# A minibinder against a bacterial cyclase

The starting design was a 66-residue minibinder that lay against a bacterial cyclase with two helices, a short strand and the adjoining loops. All structures and outcomes described here were computed predictions, not laboratory measurements.

Target sequence: MDLCIVVHIKSTYDSWKAIFDKDPGGRNSFVDESRTRVGKVDDNMAMVQLFDVDMQKMAMMMNDPNSPVKAIMEEHVLKQEIYTITKMAPPGS

Starting design: MFSFERLLRRYKNVILELYGDGEFTDIEPLPGFGTEEPSPEVVAFFRMLREYRRRFRSLLRYLRSR

This is the structural model for those sequences.
């Protein structure tokens, strides 16, 4: 499944992005990290695109009490919105 | 009621960074996956992208003309 996650950052984009890039939750094991991309909206908002997401493994990571991701989310993230993304047919398909 | 100009100004970097190659995605909220409710402005931005799909090269040229 392909996702767009809208991250509302309560710290700063650069501080959040530096941590995101270190992949502390191990997302490379449940997404196609070669396709992962991040767009900056402003200092307090980003859009993350994740591709080929294993939704079960992602849910397991999000619920793991030993994962460092929970503490990072509490420090850096106000809230998240999750959307599915679907490749649109080219015009004239 | 979000104006086209405000959406372009706020989301300019996203348009250039994530959609600059001209690939479009249809984007829908994922209900019940521990998400917050969709922000109306974000939904309006995604709708604007979909509506400008056919004219997207012109939109990119406009944004890059700074």
């Amino acid at each position: 499944m392909d996702l767009c996650i809208v991250v509302h950052i309560k710290s700063t984009y650069d501080s959040w992005k530096a941590i995101f890039d270190k992949d502390p939750g191990g997302r490379n094991s449940f997404v196609d990290e070669s396709r992962t991309r991040v767009g900056k909206v402003d200092d307090n908002m980003a859009m993350v695109q994740l591709f080929d997401v294993d939704m079960q493994k992602m849910a397991m990571m999000m619920n793991d009490p030993n994962s460092p991701v929970k503490a990072i989310m509490e420090e850096h993230v106000l809230k998240q919105e999750i959307y599915t993304i679907t490749k649109m047919a080219p015009p004239g398909s | 009621m979000f104006s086209f100009e405000r959406l372009l100004r706020r989301y300019k970097n996203v348009i250039l960074e994530l959609y600059g190659d001209g690939e479009f995605t249809d984007i829908e909220p994922l209900p019940g996956f521990g998400t917050e409710e969709p922000s109306p402005e974000v939904v309006a931005f995604f709708r604007m992208l979909r509506e400008y799909r056919r004219r997207f090269r012109s939109l990119l040229r406009y944004l890059r003309s700074r």

On the binder's first helix, Arg10, Tyr11, Val14 and Leu18 covered the target's sheet around Gly39, Val41 and Met47. Binder residues 24 to 30 paired, backbone to backbone, with target residues Ile82 to Met88. From the second helix, Val42, Phe45 and Phe46 met a patch formed by target Val6, Met47 and Tyr83. Below, residues belong to the binder unless assigned to the target.

## The paired strand and the helices beside it

Trial 1 changed Phe24 to Gly and Ile27 to Leu, and predicted affinity stayed about level. Gly24 gave up the backbone hydrogen bond and packing with target Met88, while Leu27 kept target Ile85 but lost target Tyr83. Those contacts seemed dispensable here. The start remained the working design.

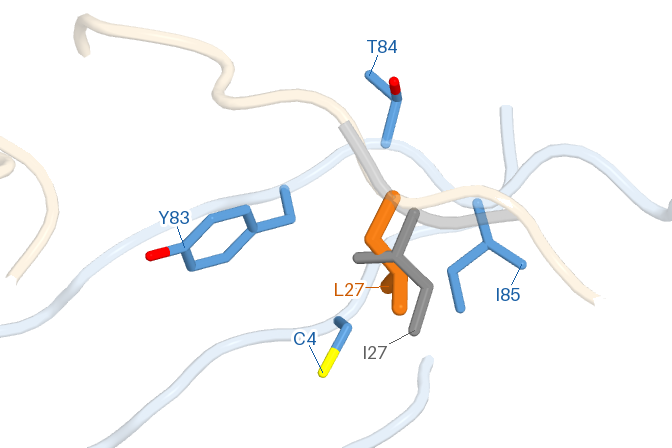
Ile27 to Leu near target Cys4, Tyr83 and Ile85, with the old side chain gray, the new one orange and target residues blue. The close-ups each come from a single predicted structure, whose polar contacts are dashed; the discussion ignores those that don't recur across predictions.

Trial 2 combined Tyr11 to Leu with Ile27 to Lys and was predicted to diminish binding greatly. The binder could no longer be placed reliably. Tyr11 had covered target Val41 and Met47, and Ile27 had met target Tyr83 and Ile85. Losing the ring or putting a charge against a nonpolar surface could each have been responsible.

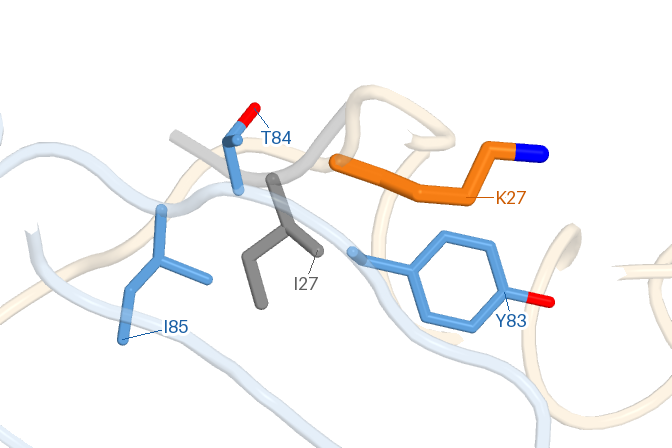
Ile27 to Lys beside target Tyr83, Thr84 and Ile85.

In trial 3, Glu17 to Gly and Val42 to Pro gave a variant expected to be a weaker binder. Gly17 lost the hydrogen bond to the backbone of target Lys40, and Pro42 traded target Val6 for target Met47. The salt bridge from Arg10 to target Asp42 also disappeared. Glycine and proline both tend to destabilize helices, so either may have contributed.

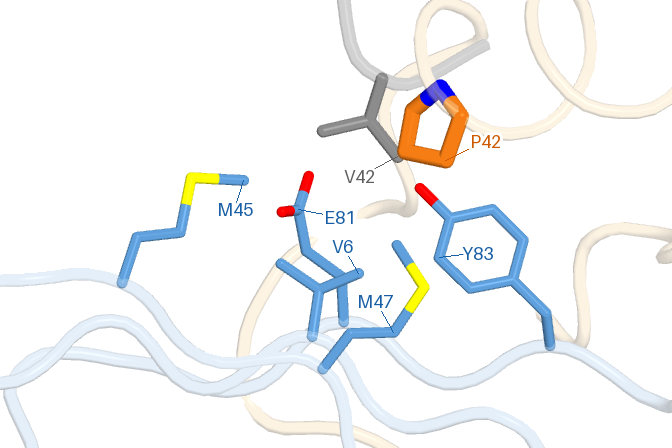
Val42 to Pro among target Val6, Met47 and Tyr83.

Trial 4 paired Arg10 to Gly with Phe45 to Pro, and predicted affinity decreased sharply. No dependable binding arrangement emerged. The mutations removed side chains that had reached target Val41, Asp42 and Met47, and may also have unsettled both contacting helices.

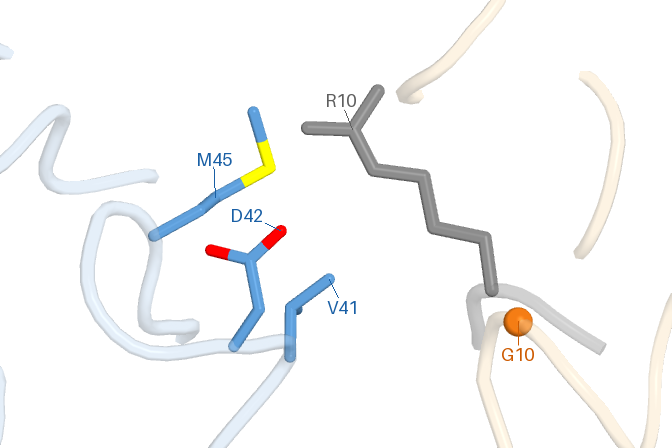
Arg10 to Gly beside target Val41, Asp42 and Met45.

Trial 5, Phe24 to Glu with Ile27 to Leu, left predicted binding essentially unchanged. Glu24 preserved the backbone bond and packing with target Met88, and Leu27 added target Cys4 to the isoleucine's partners. Position 24 apparently did not need an aromatic ring.

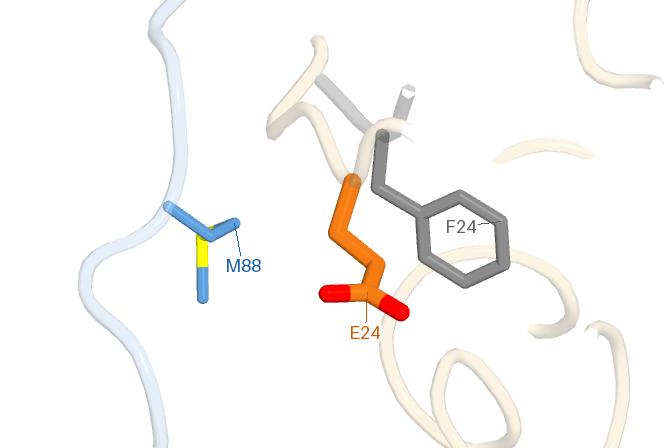
Phe24 to Glu next to target Met88.

Trial 6 changed Phe24 to Val and Ile27 to Ala and was predicted to boost binding. Val24 held target Met88 as before, Ala27 touched only target Tyr83, and Tyr11 gained target Met45. Smaller side chains may have let the binder settle more comfortably, although neither mutation was tested alone. Both entered the working design.

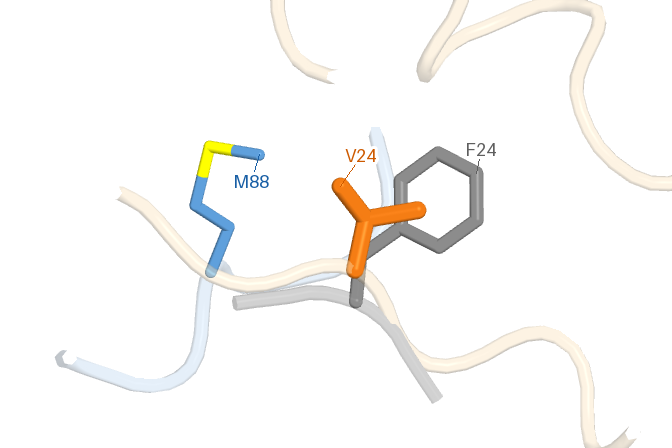
Phe24 to Val next to target Met88.

In trial 7, Arg10 to Val with Glu17 to Gly was expected to make a much weaker binder. Its position on the target became uncertain. The old side chains had supplied the salt bridge to target Asp42 and the hydrogen bond to target Lys40. Together with trials 3 and 4, this suggested that the first helix depended on its polar links, on helix-favoring residues, or on both.

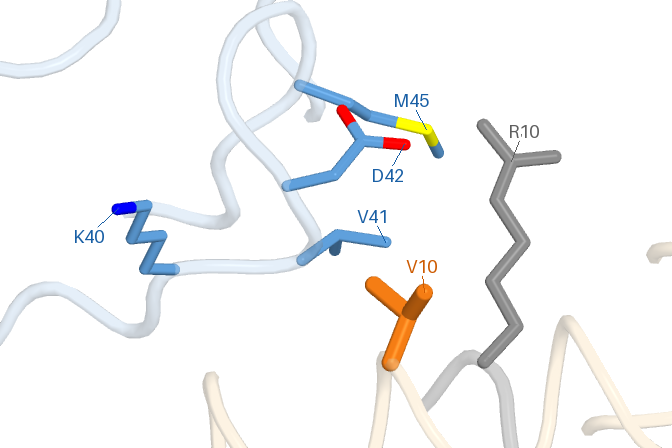
Arg10 to Val near target Lys40, Val41 and Asp42, with the variant overlaid on the earlier design's pose.

## The flanking loops

Trial 8 introduced Val24 to Tyr and Ser39 to Leu, and predicted affinity decreased. Tyr24 left target Met88, hydrogen-bonded to target Arg35 and lay against target Phe51 and Ile85 through Lys87. Leu39 gained packing but lost the serine's side-chain hydrogen bond to target Glu81. The new contacts apparently did not repay those they displaced.

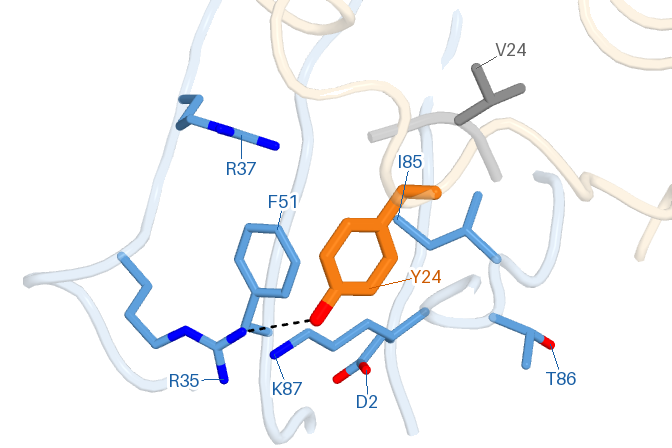
Val24 to Tyr near target Arg35, Phe51, Ile85 and Lys87, with the old binder overlaid on the new pose.

Trial 9, Arg53 to Glu and Arg54 to Asp, was predicted to diminish binding. Glu53 still touched target Met88, but Asp54 no longer reached target Pro91. That loss may have mattered, as may the replacement of two positive charges with negative ones.

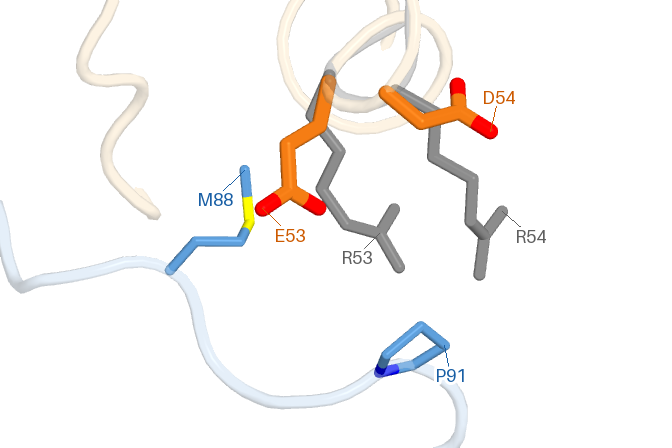
Arg53 to Glu and Arg54 to Asp beside target Met88 and Pro91.

## The helical face and its periphery

Trial 10 changed Tyr11 to Phe and Glu28 to Leu, with little effect on predicted affinity. Phe11 covered the same target Val41, Met45 and Met47, suggesting that the hydroxyl was unnecessary. Leu28 retained the hydrogen bonding to target Thr84, which used the binder's backbone. Neither mutation was kept.

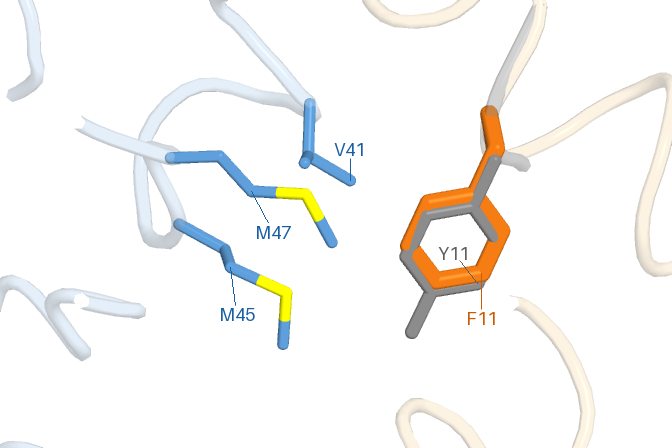
Tyr11 to Phe against target Val41, Met45 and Met47.

With Met1 to Gln and Leu59 to Ile in trial 11, predicted affinity increased. Neither position, at the chain's start or in the third helix, made lasting contact with the target before or after. Phe33 regained a contact with target Ile82 that had lapsed in trial 6, but the contacts offered no direct explanation. Both mutations were carried forward.

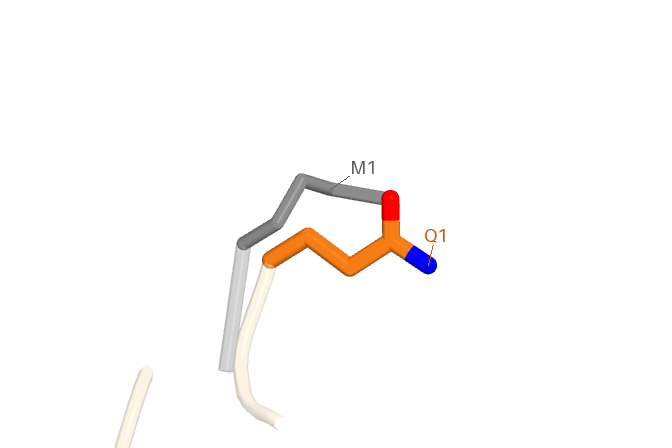
Met1 to Gln, with no target residue near enough to be drawn.

Trial 12 made Val43 to Leu and Arg66 to Gln, and the result was expected to be a stronger binder. Leu43 only grazed target Tyr83, as valine had, and the terminal residue stayed out of the interface. Phe46 even lost target Met47, so contacts did not account for the gain. Leucine's greater preference for helices may have steadied the second helix. This variant became the working design.

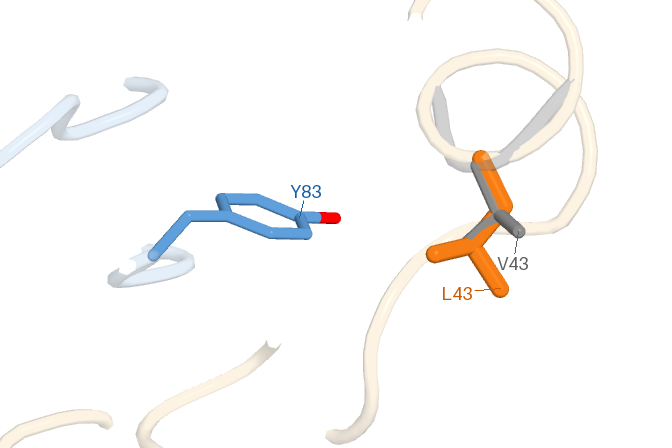
Val43 to Leu near target Tyr83.

Trial 13 joined Phe45 to Ala with Arg54 to Phe and was predicted to diminish binding. Ala45 no longer reached target Met47, although Phe46 recovered that contact, and Phe54 rested on target Pro91 as arginine had. The missing ring at position 45 was the likelier cause, but it was not isolated.

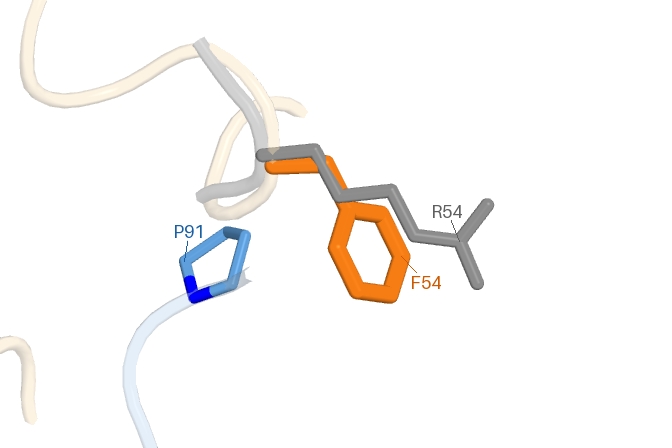
Arg54 to Phe beside target Pro91.

## Along the strand and its ends

In trial 14, Val14 to Ile and Leu30 to Ser left predicted binding about the same, and neither was retained. Ile14 kept the valine's partners, target Gly39, Val41 and Met47. Ser30 lost packing with target Thr84 but preserved the backbone bond to target Ile82, which may have mattered more than side-chain size.

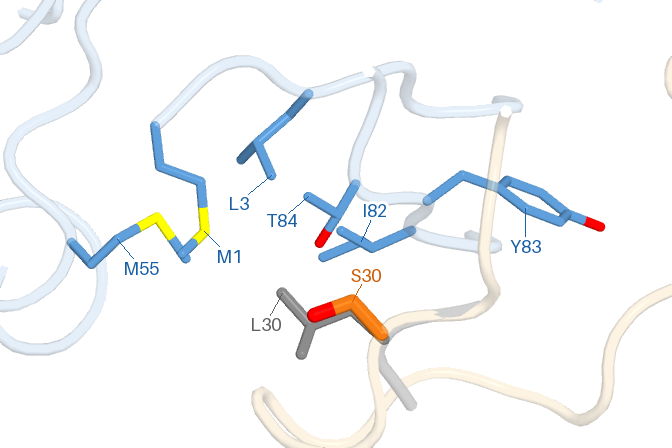
Leu30 to Ser near target Ile82, Tyr83 and Thr84.

Trial 15 changed Asp21 to Tyr and Asp26 to Phe, and predicted affinity decreased. Tyr21 packed against and hydrogen-bonded to target Arg37, which the aspartate had only brushed. Phe26 kept the links to target Thr86 and Met88, while Arg54 lost target Pro91. Contacts at the mutated sites did not explain the decline, though losing negative charge near target Arg37 or exposing aromatic surface might have contributed.

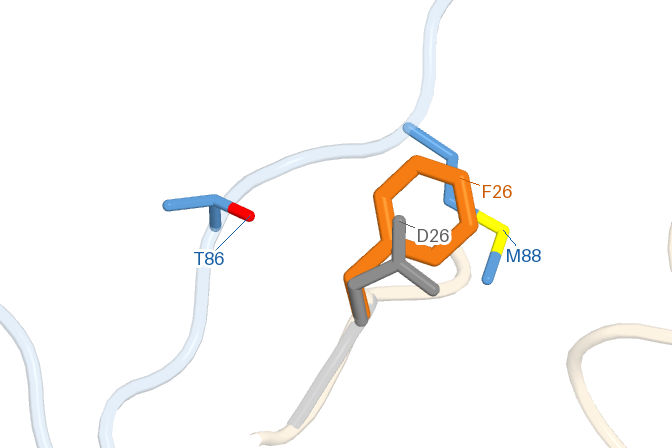
Asp26 to Phe beside target Thr86 and Met88.

Trial 16, Phe2 to Tyr with Thr25 to Val, was expected to yield a weaker binder. Position 2 stayed out of the interface, and Val25 met target Ile85 and Thr86 just as threonine had. One hydroxyl was added and another removed, but the unchanged contacts left the cause open.

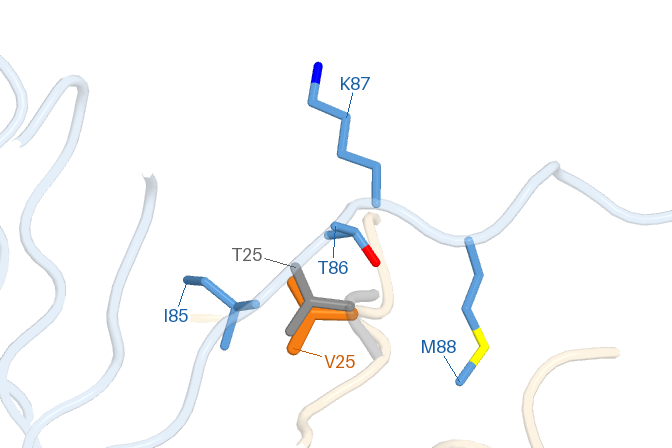
Thr25 to Val near target Ile85, Thr86, Lys87 and Met88.

After Glu28 to Met and Arg54 to Val in trial 17, predicted affinity held roughly steady, and the working design stood. Met28 kept its backbone bonding to target Thr84. Val54 lost target Pro91 at no evident cost, which made charge reversal a likelier explanation for trial 9 than that contact.

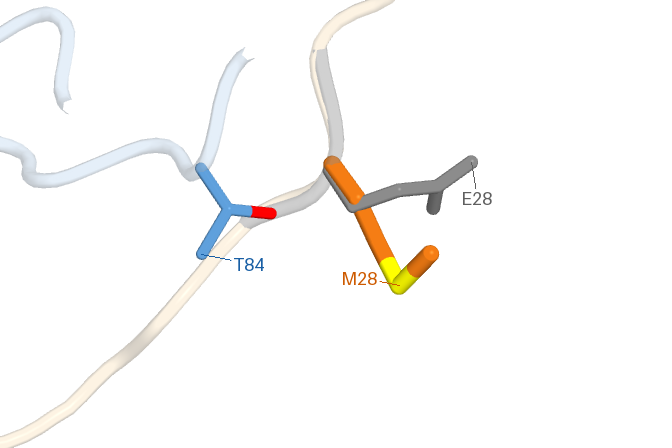
Glu28 to Met beside target Thr84.

## The whole interface

The best design came from trial 12 and was expected to be a far stronger binder than the start. It carried Met1 to Gln, Phe24 to Val, Ile27 to Ala, Val43 to Leu, Leu59 to Ile and Arg66 to Gln.

Final design: QFSFERLLRRYKNVILELYGDGEVTDAEPLPGFGTEEPSPEVLAFFRMLREYRRRFRSILRYLRSQ

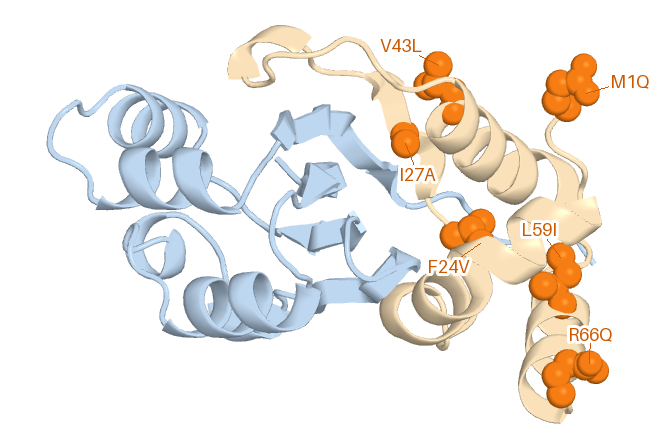
The final complex, with the target pale blue, the binder pale orange and side chains that differ from the start as orange spheres.

The predictions favored a first helix that laid an aromatic ring at 11 and aliphatic side chains at 14 and 18 over the target's sheet, with Arg10 and Glu17 bonding to target Asp42 and Lys40. On the second helix, they favored keeping nonpolar Val42 and Phe45 over target Val6, Tyr83 and Met47.

Along target Ile82 to Met88, backbone pairing appeared to carry the interface. Positions 28 and 30 tolerated different side chains, while the preferred combination had compact Val24 and Ala27 alongside polar Thr25 and Asp26, with Ser39 bonding to target Glu81.

Because mutations came in pairs, the warnings about single residues remained inferences. The predictions disfavored variants with glycine or proline in the contacting helices, lysine at 27, tyrosine at 24, alanine at 45, aromatic rings replacing Asp21 and Asp26, or acidic residues at 53 and 54.